# Designing a minibinder against a DUF7768 domain-containing protein

The target was a bacterial DUF7768 domain-containing protein, possibly a single domain of it.

Target sequence: MMREKKITYICSPYRGDVESNVEAAKQFCSFAASCGRVPIAPHLLFPQFMNDDDPADRALAMEFNHAILSKCDELWVLGGDITEGMEAEIGWARSLDIPVQFFDADWNPRTGSTNKHKAQGVGRGQYVPD

Starting binder, 78 residues: NLEEEEIEKLRKILKGKAKEVFEEIIKHKAEEVALVTPKGIFEFPISEFGKEADKLSDALYLVLLTKDGDPVRKIDLQ

A model of the two together, with the target as the first chain:
Amino acid sequence: MMREKKITYICSPYRGDVESNVEAAKQFCSFAASCGRVPIAPHLLFPQFMNDDDPADRALAMEFNHAILSKCDELWVLGGDITEGMEAEIGWARSLDIPVQFFDADWNPRTGSTNKHKAQGVGRGQYVPD
Amino acid sequence: NLEEEEIEKLRKILKGKAKEVFEEIIKHKAEEVALVTPKGIFEFPISEFGKEADKLSDALYLVLLTKDGDPVRKIDLQ
Repeated sequence: MMREKKITYICSPYRGDVESNVEAAKQFCSFAASCGRVPIAPHLLFPQFMNDDDPADRALAMEFNHAILSKCDELWVLGGDITEGMEAEIGWARSLDIPVQFFDADWNPRTGSTNKHKAQGVGRGQYVPD
Repeated sequence: NLEEEEIEKLRKILKGKAKEVFEEIIKHKAEEVALVTPKGIFEFPISEFGKEADKLSDALYLVLLTKDGDPVRKIDLQ
């Protein structure tokens, strides 16, 4: 019987150096695929047709991200600096009892983030983690 | 489980990476390898590693996986 593939939510930065962050997310998706996973990266999709500077779009994208994550088998986190948006997604995964695996920038598994950013009170116009 | 001849073949192809690959396989009790090459992704059990050695010459990296398919180590080959 063929092994069923896990659907893996890709959690990585978006805001800041967007072009660099998008390229890193694409490569991490390719890595997840090489591990037999089906990578799902909403921050590679929604910016193509939603405006992250529009608060209504941002709120809706966050709802979409949560809905997508609820259908995934696991959450993979790329990198050492965890943004506020990424902290939200990690928190959702834990509330949904979805396994979380951290990876360093070289794509090696780690037991947890090396740093965490405190949640800030003011939301940004970002609909996915920066 | 690799034969001595297969181990020596792998040492020649992997050069400076061979020790790291073998040590990580033992350390993590890896059972499968995903080999990422320009021609595609090749997944095979550790027991077939020697038979698949010819694919290593062009490989970009390999990923060591548990019996459950979880990645435990990525090793760059280029």

The site on the target combined a helix bearing Phe31, Ser34 and Cys35, strand residues Trp76 and Phe103, and loops carrying Lys6, Arg37, Trp107 and Asn108. The binder met it with strands and a loop.

All structures and outcomes here were computed predictions, not measurements. Each trial mutated the current lead, the best binder so far, and was compared with it. Target residues are marked as such; all others belong to the binder.

## 1. p.Ile41Leu/p.Val72Phe/p.Lys74Tyr

Ile41 rested on target Ser34, and Val72 grazed target Pro109. Lys74 lay against target Phe31 and Trp107 and hydrogen-bonded to target Asp106 and Asn108. The variant scored far below the starting design. No reliable complex was predicted, so the loss could not be traced to one mutation.

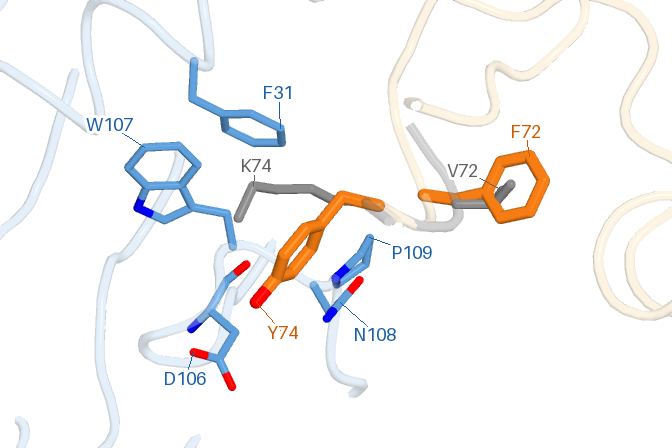
Mutations p.Lys74Tyr/p.Val72Phe overlaid on the earlier pose, with old side chains gray, new ones orange, and target residues, including Phe31, Trp107 and Pro109, blue. Throughout, dashed lines are the polar contacts of just the one model drawn; the description keeps to bonds found in a majority of the models.

## 2. p.Gly69Tyr/p.Lys74Val

Gly69 hydrogen-bonded through its backbone to target Arg37, while Lys74 covered target Phe31 and Trp107. This pair scored about level with the starting design, which remained the current lead.

Both positions retained their own backbone hydrogen bonds. Tyr69 added packing against target Arg3 and Cys35, and Val74 still covered the aromatic pair but lost the bond to target Asp106. Elsewhere, Pro71 gained contact with target Phe31 as Tyr61 lost it, and Arg73 lost its bond to target Asn108. Gains and losses may have cancelled.

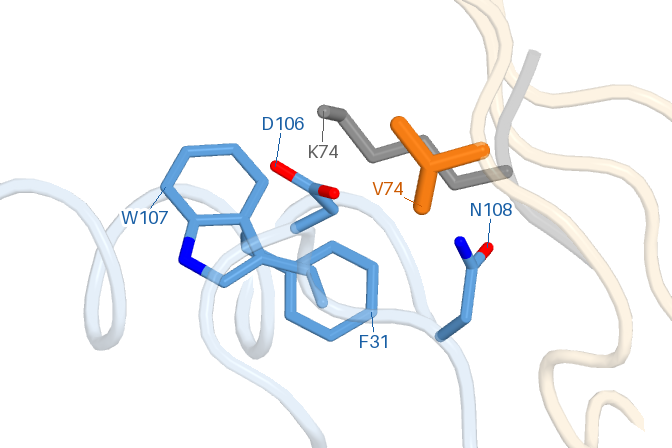
Mutation p.Lys74Val beside target Phe31, Asp106, Trp107 and Asn108.

## 3. p.Val63Gln/p.Gly69Gln/p.Asp70Gln

Val63 sat against target Phe31 and Cys35, Gly69 bonded to target Arg37, and Asp70 formed salt bridges with target Lys6 and Arg37. The variant heavily underperformed in silico and had no dependable pose. A polar amide in a hydrophobic patch and the missing negative charge were both plausible causes.

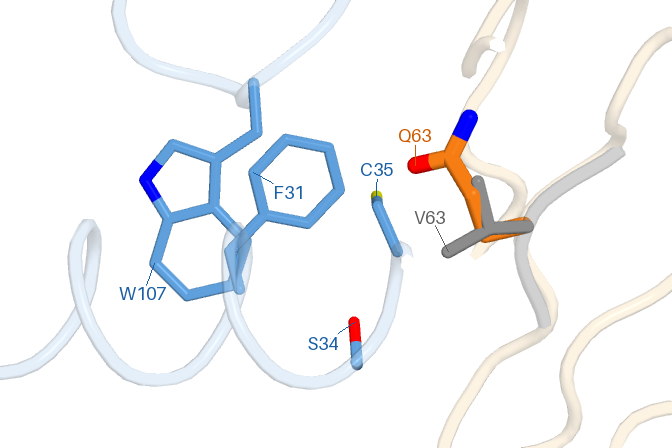
Mutation p.Val63Gln overlaid on the earlier pose, near target Phe31 and Cys35.

## 4. p.Val33Ile/p.Ala34Val

Val33 had no lasting target contact, and binder Ala34 only brushed target Ser34. The variant outperformed the starting design in silico and became the current lead. Its contacts were unchanged and did not explain the gain, although valine generally suits a strand better than alanine does.

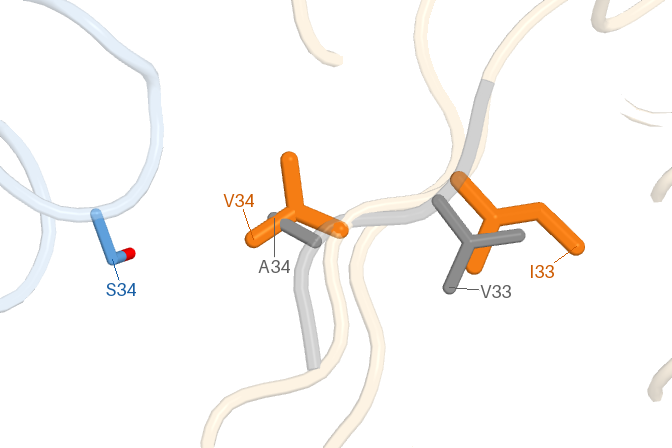
Mutations p.Ala34Val/p.Val33Ile near target Ser34.

## 5. p.Glu20Lys/p.Val34Ser/p.Thr66Asp

Glu20 and Thr66 had no regular target partners, while Val34 lightly touched target Ser34. This set scored above the current lead, and all three mutations were carried forward.

Binder Ser34 now hydrogen-bonded to the backbone of target Ser34. Tyr61 gained packing against that same target residue, while Arg73 lost packing against target Asn108. A small hydroxyl able to reach the backbone may have helped, but it was not tested alone.

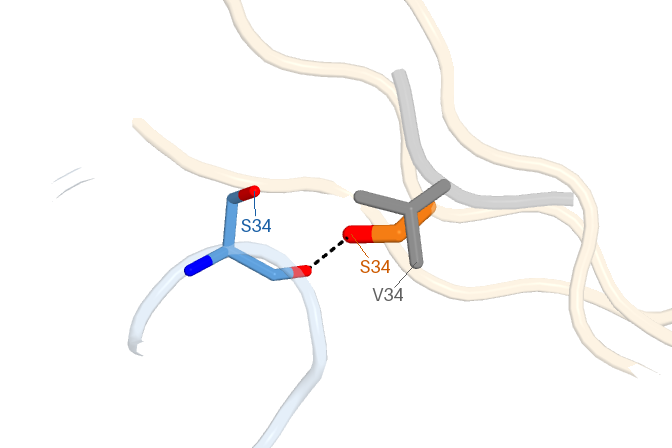
Mutation p.Val34Ser beside target Ser34.

## 6. p.Ser34Ala/p.Glu43Asp/p.Arg73Tyr

Binder Ser34 bonded to the target backbone, Glu43 grazed target Met1, and Arg73 skimmed target Asn108 and Pro109. The result scored below the current lead. Ala34 and Asp43 only brushed target Ser34, and Tyr73 added no packing. Losing the serine's hydrogen bond was a likely contributor, though the other mutations could also have mattered.

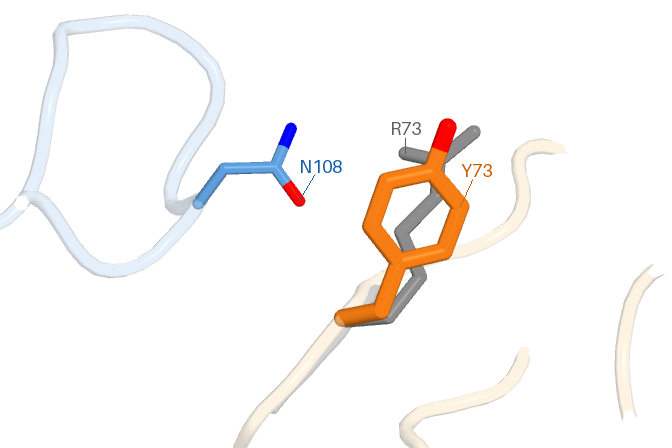
Mutation p.Arg73Tyr beside target Asn108.

## 7. p.Glu32Gln/p.Val36Arg/p.Lys74Arg

Glu32 made no consistent contact, Val36 grazed target Ser34, and Lys74 lay across target Phe31 and Trp107. In silico, the variant underperformed. Yet Arg74 preserved the lysine's contacts, and Arg36 added hydrogen bonds to target Ser30 and Ser34. The contacts did not explain the decline; extra hydrogen bonds were no guarantee of a better design.

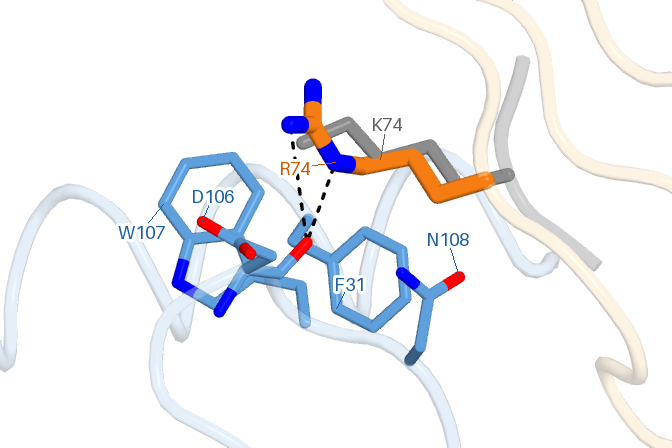
Mutation p.Lys74Arg with target Phe31, Asp106, Trp107 and Asn108.

## 8. p.Ile13Lys/p.Ala53Val

Ile13 and Ala53 sat in binder helices without engaging the target. The variant scored on a par with the current lead and was not retained. Neither replacement formed a lasting contact, which fitted the neutral result.

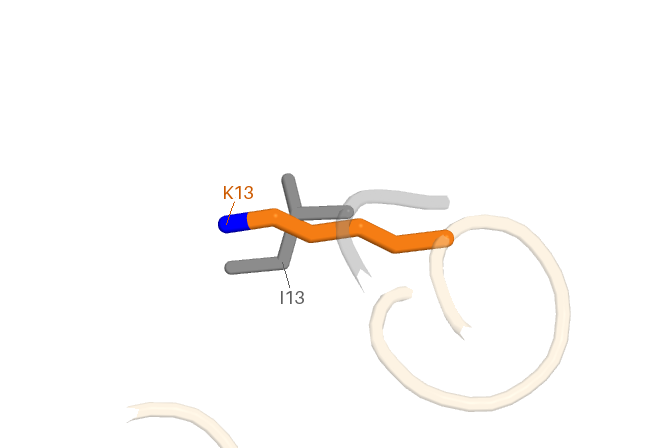
Mutation p.Ile13Lys, with no target residue near enough to draw.

## 9. p.Phe44Tyr/p.Asp70Glu/p.Lys74Pro

Phe44 had no target partner. Asp70 paired with target Lys6 and Arg37, close to the like charge of target Glu74, and the backbone of binder Lys74 bonded to target Asn108. These mutations scored far below the current lead, leaving no credible complex. Proline lacks a backbone NH and could have distorted the strand, while the longer glutamate might have misplaced its charge.

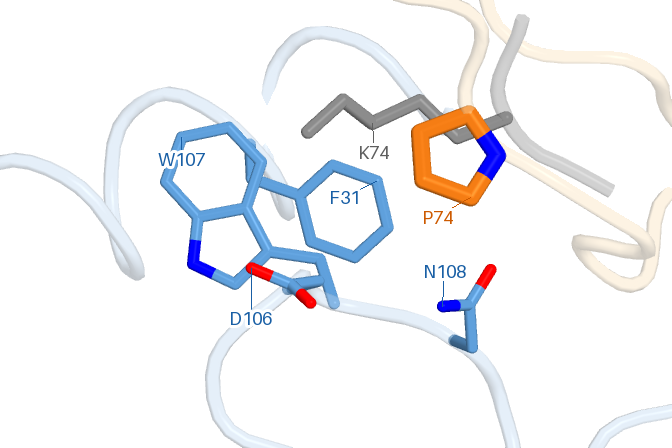
Mutation p.Lys74Pro near target Phe31, Trp107 and Asn108.

## 10. p.Glu32Trp/p.Arg73Gln/p.Lys74Ile

Glu32 lacked a regular partner, Arg73 brushed target Asn108 and Pro109, and Lys74 covered target Phe31 and Trp107. The combination underperformed severely in silico and could not be placed reliably. Valine had been tolerated at position 74 in trial 2, so loss of the lysine's charge seemed an insufficient explanation.

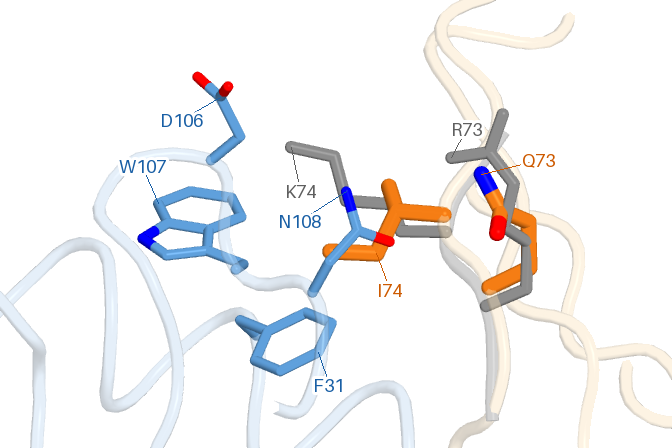
Mutations p.Lys74Ile/p.Arg73Gln overlaid on the earlier pose, near target Phe31, Trp107 and Asn108.

## 11. p.Ile41Met/p.Tyr61Glu

Ile41 and Tyr61 both pressed against target Ser34. Tyr61 also hydrogen-bonded to it and contacted target Phe31 and Trp107. The variant scored far below the current lead, with no trustworthy pose. Replacing a ring with a carboxylate beside aromatic residues was probably costly, although the flexible methionine might have contributed.

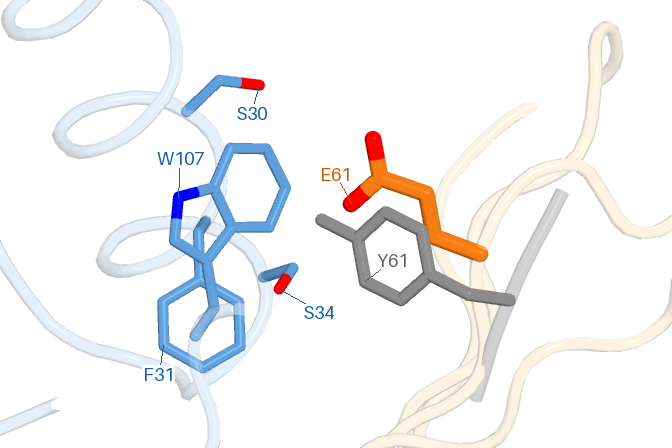
Mutation p.Tyr61Glu overlaid on the earlier pose, near target Phe31, Ser34 and Trp107.

## 12. p.Glu32Tyr/p.Glu43Lys

Of these two glutamates, only Glu43 reached the target, grazing its Met1. The variant roughly matched the current lead in silico and was set aside. Neither new residue held a contact, and Tyr61 lost its packing against target Ser34. Neither negative charge appeared essential.

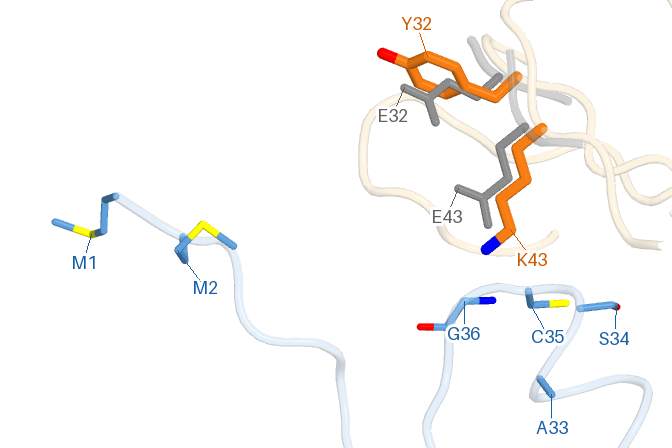
Mutations p.Glu43Lys/p.Glu32Tyr with target Met1, Met2, Ser34 and Cys35.

## 13. p.Glu43Trp/p.Leu65Phe/p.Arg73Glu

All three original contacts were light: Glu43 with target Met1, Leu65 with target Cys35, and Arg73 with target Asn108 and Pro109. The variant scored below the current lead.

Trp43 and Phe65 both settled against target Cys35, but Pro71 lost its packing there. Tyr61 also lost packing against target Trp107, and Lys74 lost its backbone bond to target Asn108. The added bulk may have displaced established contacts, though the charge reversal at position 73 could also have interfered.

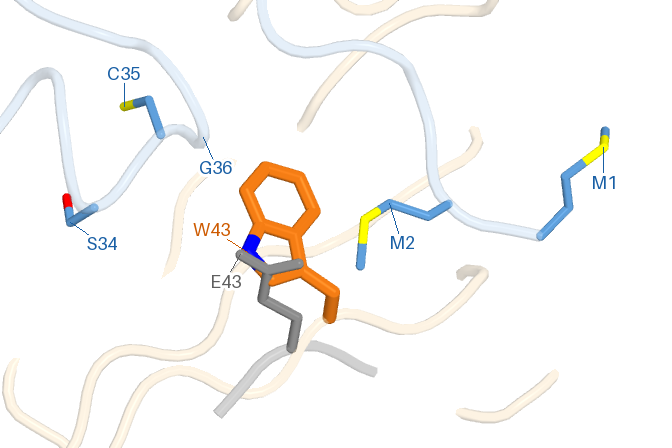
Mutation p.Glu43Trp near target Met1, Ser34 and Cys35.

## 14. p.Val36Thr/p.Tyr61Phe/p.Lys74Arg

Val36 skimmed target Ser34, Tyr61 hydrogen-bonded to it, and Tyr61 and Lys74 shared target Phe31 and Trp107. The variant underperformed by a wide margin in silico, yielding no reliable pose. Removal of the tyrosine hydroxyl was one possible cause. However, trial 7 had also declined with Arg74 and a change at position 36.

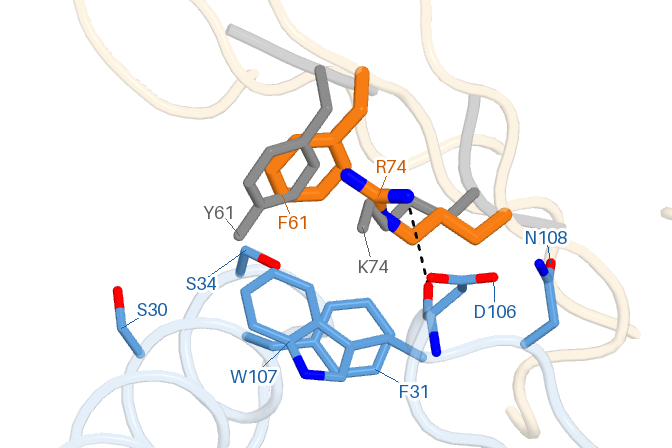
Mutations p.Lys74Arg/p.Tyr61Phe with target Phe31, Ser34 and Trp107.

## 15. p.Glu32Asp/p.Asp68Pro

Glu32 held no contact, and loop residue Asp68 lightly touched target Lys6. This pair scored far below the current lead, and its placement was uncertain. Proline might have reshaped the loop presenting Gly69, Asp70 and Pro71, while aspartate at position 32 might have weakened its strand.

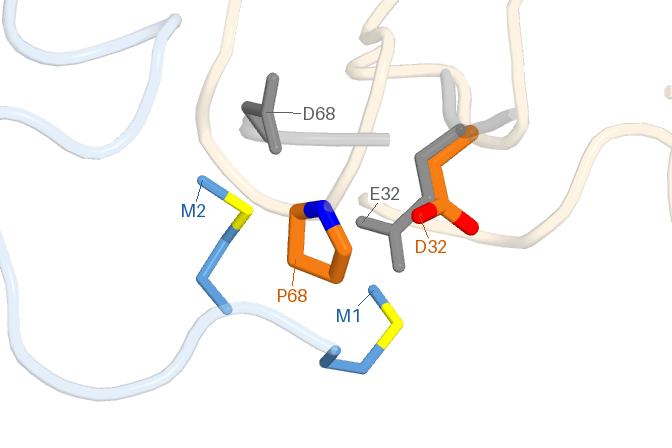
Mutations p.Asp68Pro/p.Glu32Asp overlaid on the earlier pose, with target Met1 and Met2.

## 16. p.Leu65Val/p.Pro71Gly/p.Arg73Trp

Pro71 nestled among target Cys35, Trp76 and Phe103. Leu65 grazed target Cys35, and Arg73 brushed target Asn108 and Pro109. In silico, the variant greatly underperformed, with no convincing complex. Glycine removed both a hydrophobic ring and a restraint on the loop, a plausible cause that was not isolated.

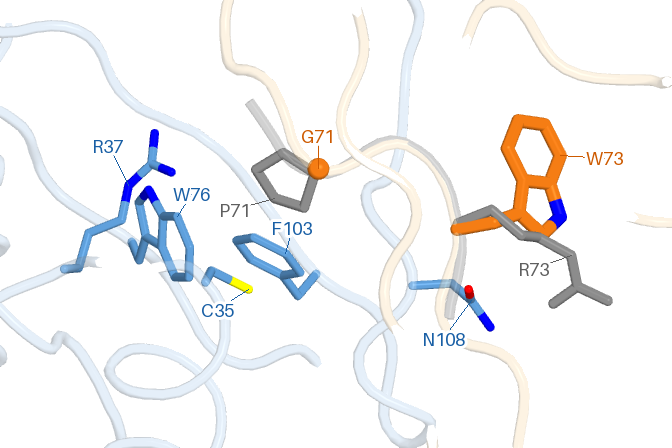
Mutations p.Pro71Gly/p.Arg73Trp overlaid on the earlier pose, near target Cys35, Trp76, Phe103 and Asn108.

## 17. p.Ile46Val/p.Ala59Gly/p.Leu60Ile

Ile46 lay in a helix, Ala59 in a loop and Leu60 in a strand, none in sustained contact with the target. The variant scored above the current lead and replaced it. The new residues also lacked such contacts, so the interface offered no direct explanation. Changes just before Tyr61 might have helped position its strand.

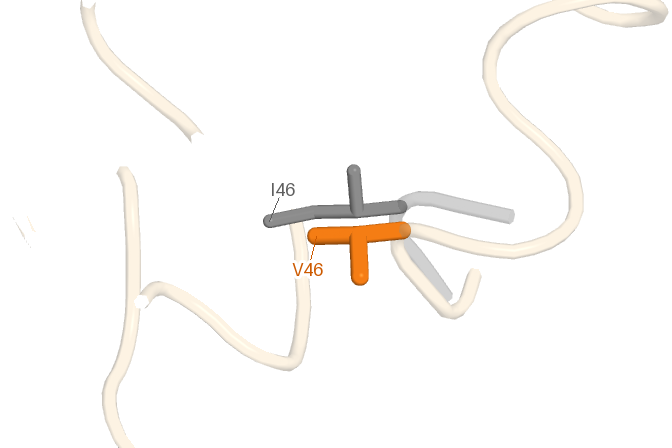
Mutation p.Ile46Val, with no target residue close enough to show.

## The resulting design

The trial 17 design was the best overall and scored far above the start, with a confidently predicted interface. It carried p.Glu20Lys/p.Val33Ile/p.Ala34Ser/p.Ile46Val/p.Ala59Gly/p.Leu60Ile/p.Thr66Asp.

Final sequence: NLEEEEIEKLRKILKGKAKKVFEEIIKHKAEEISLVTPKGIFEFPVSEFGKEADKLSDGIYLVLLDKDGDPVRKIDLQ

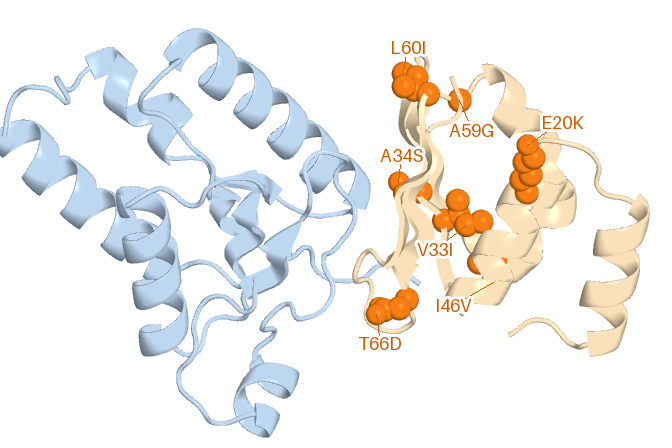
The final complex, with the target pale blue, the binder pale orange, and side chains differing from the start as orange spheres.

## What the predictions favored

The predictions favored keeping the central contacts while adjusting the scaffold around them. Target Phe31, Cys35 and Trp107 were covered by nonpolar surface from the Tyr61 ring, compact Val63 and the long Lys74 side chain. Target Ser34 was met by hydrophobic Ile41 and by hydroxyls on binder Ser34 and Tyr61. In the loop, Asp70 supplied a short acidic side chain for target Lys6 and Arg37, and Pro71 a rigid ring for target Cys35, Trp76 and Phe103. The backbones of Gly69 and Lys74 bonded to target Arg37 and Asn108 respectively, and Arg73 also bonded to the latter.

The predictions disfavored variants with glutamate or glutamine against the aromatic patch, proline at binder position 68 or 74, replacements for Asp70 or Pro71, or two large rings crowding target Cys35. Because every trial combined mutations, these preferences remained inferences about individual positions.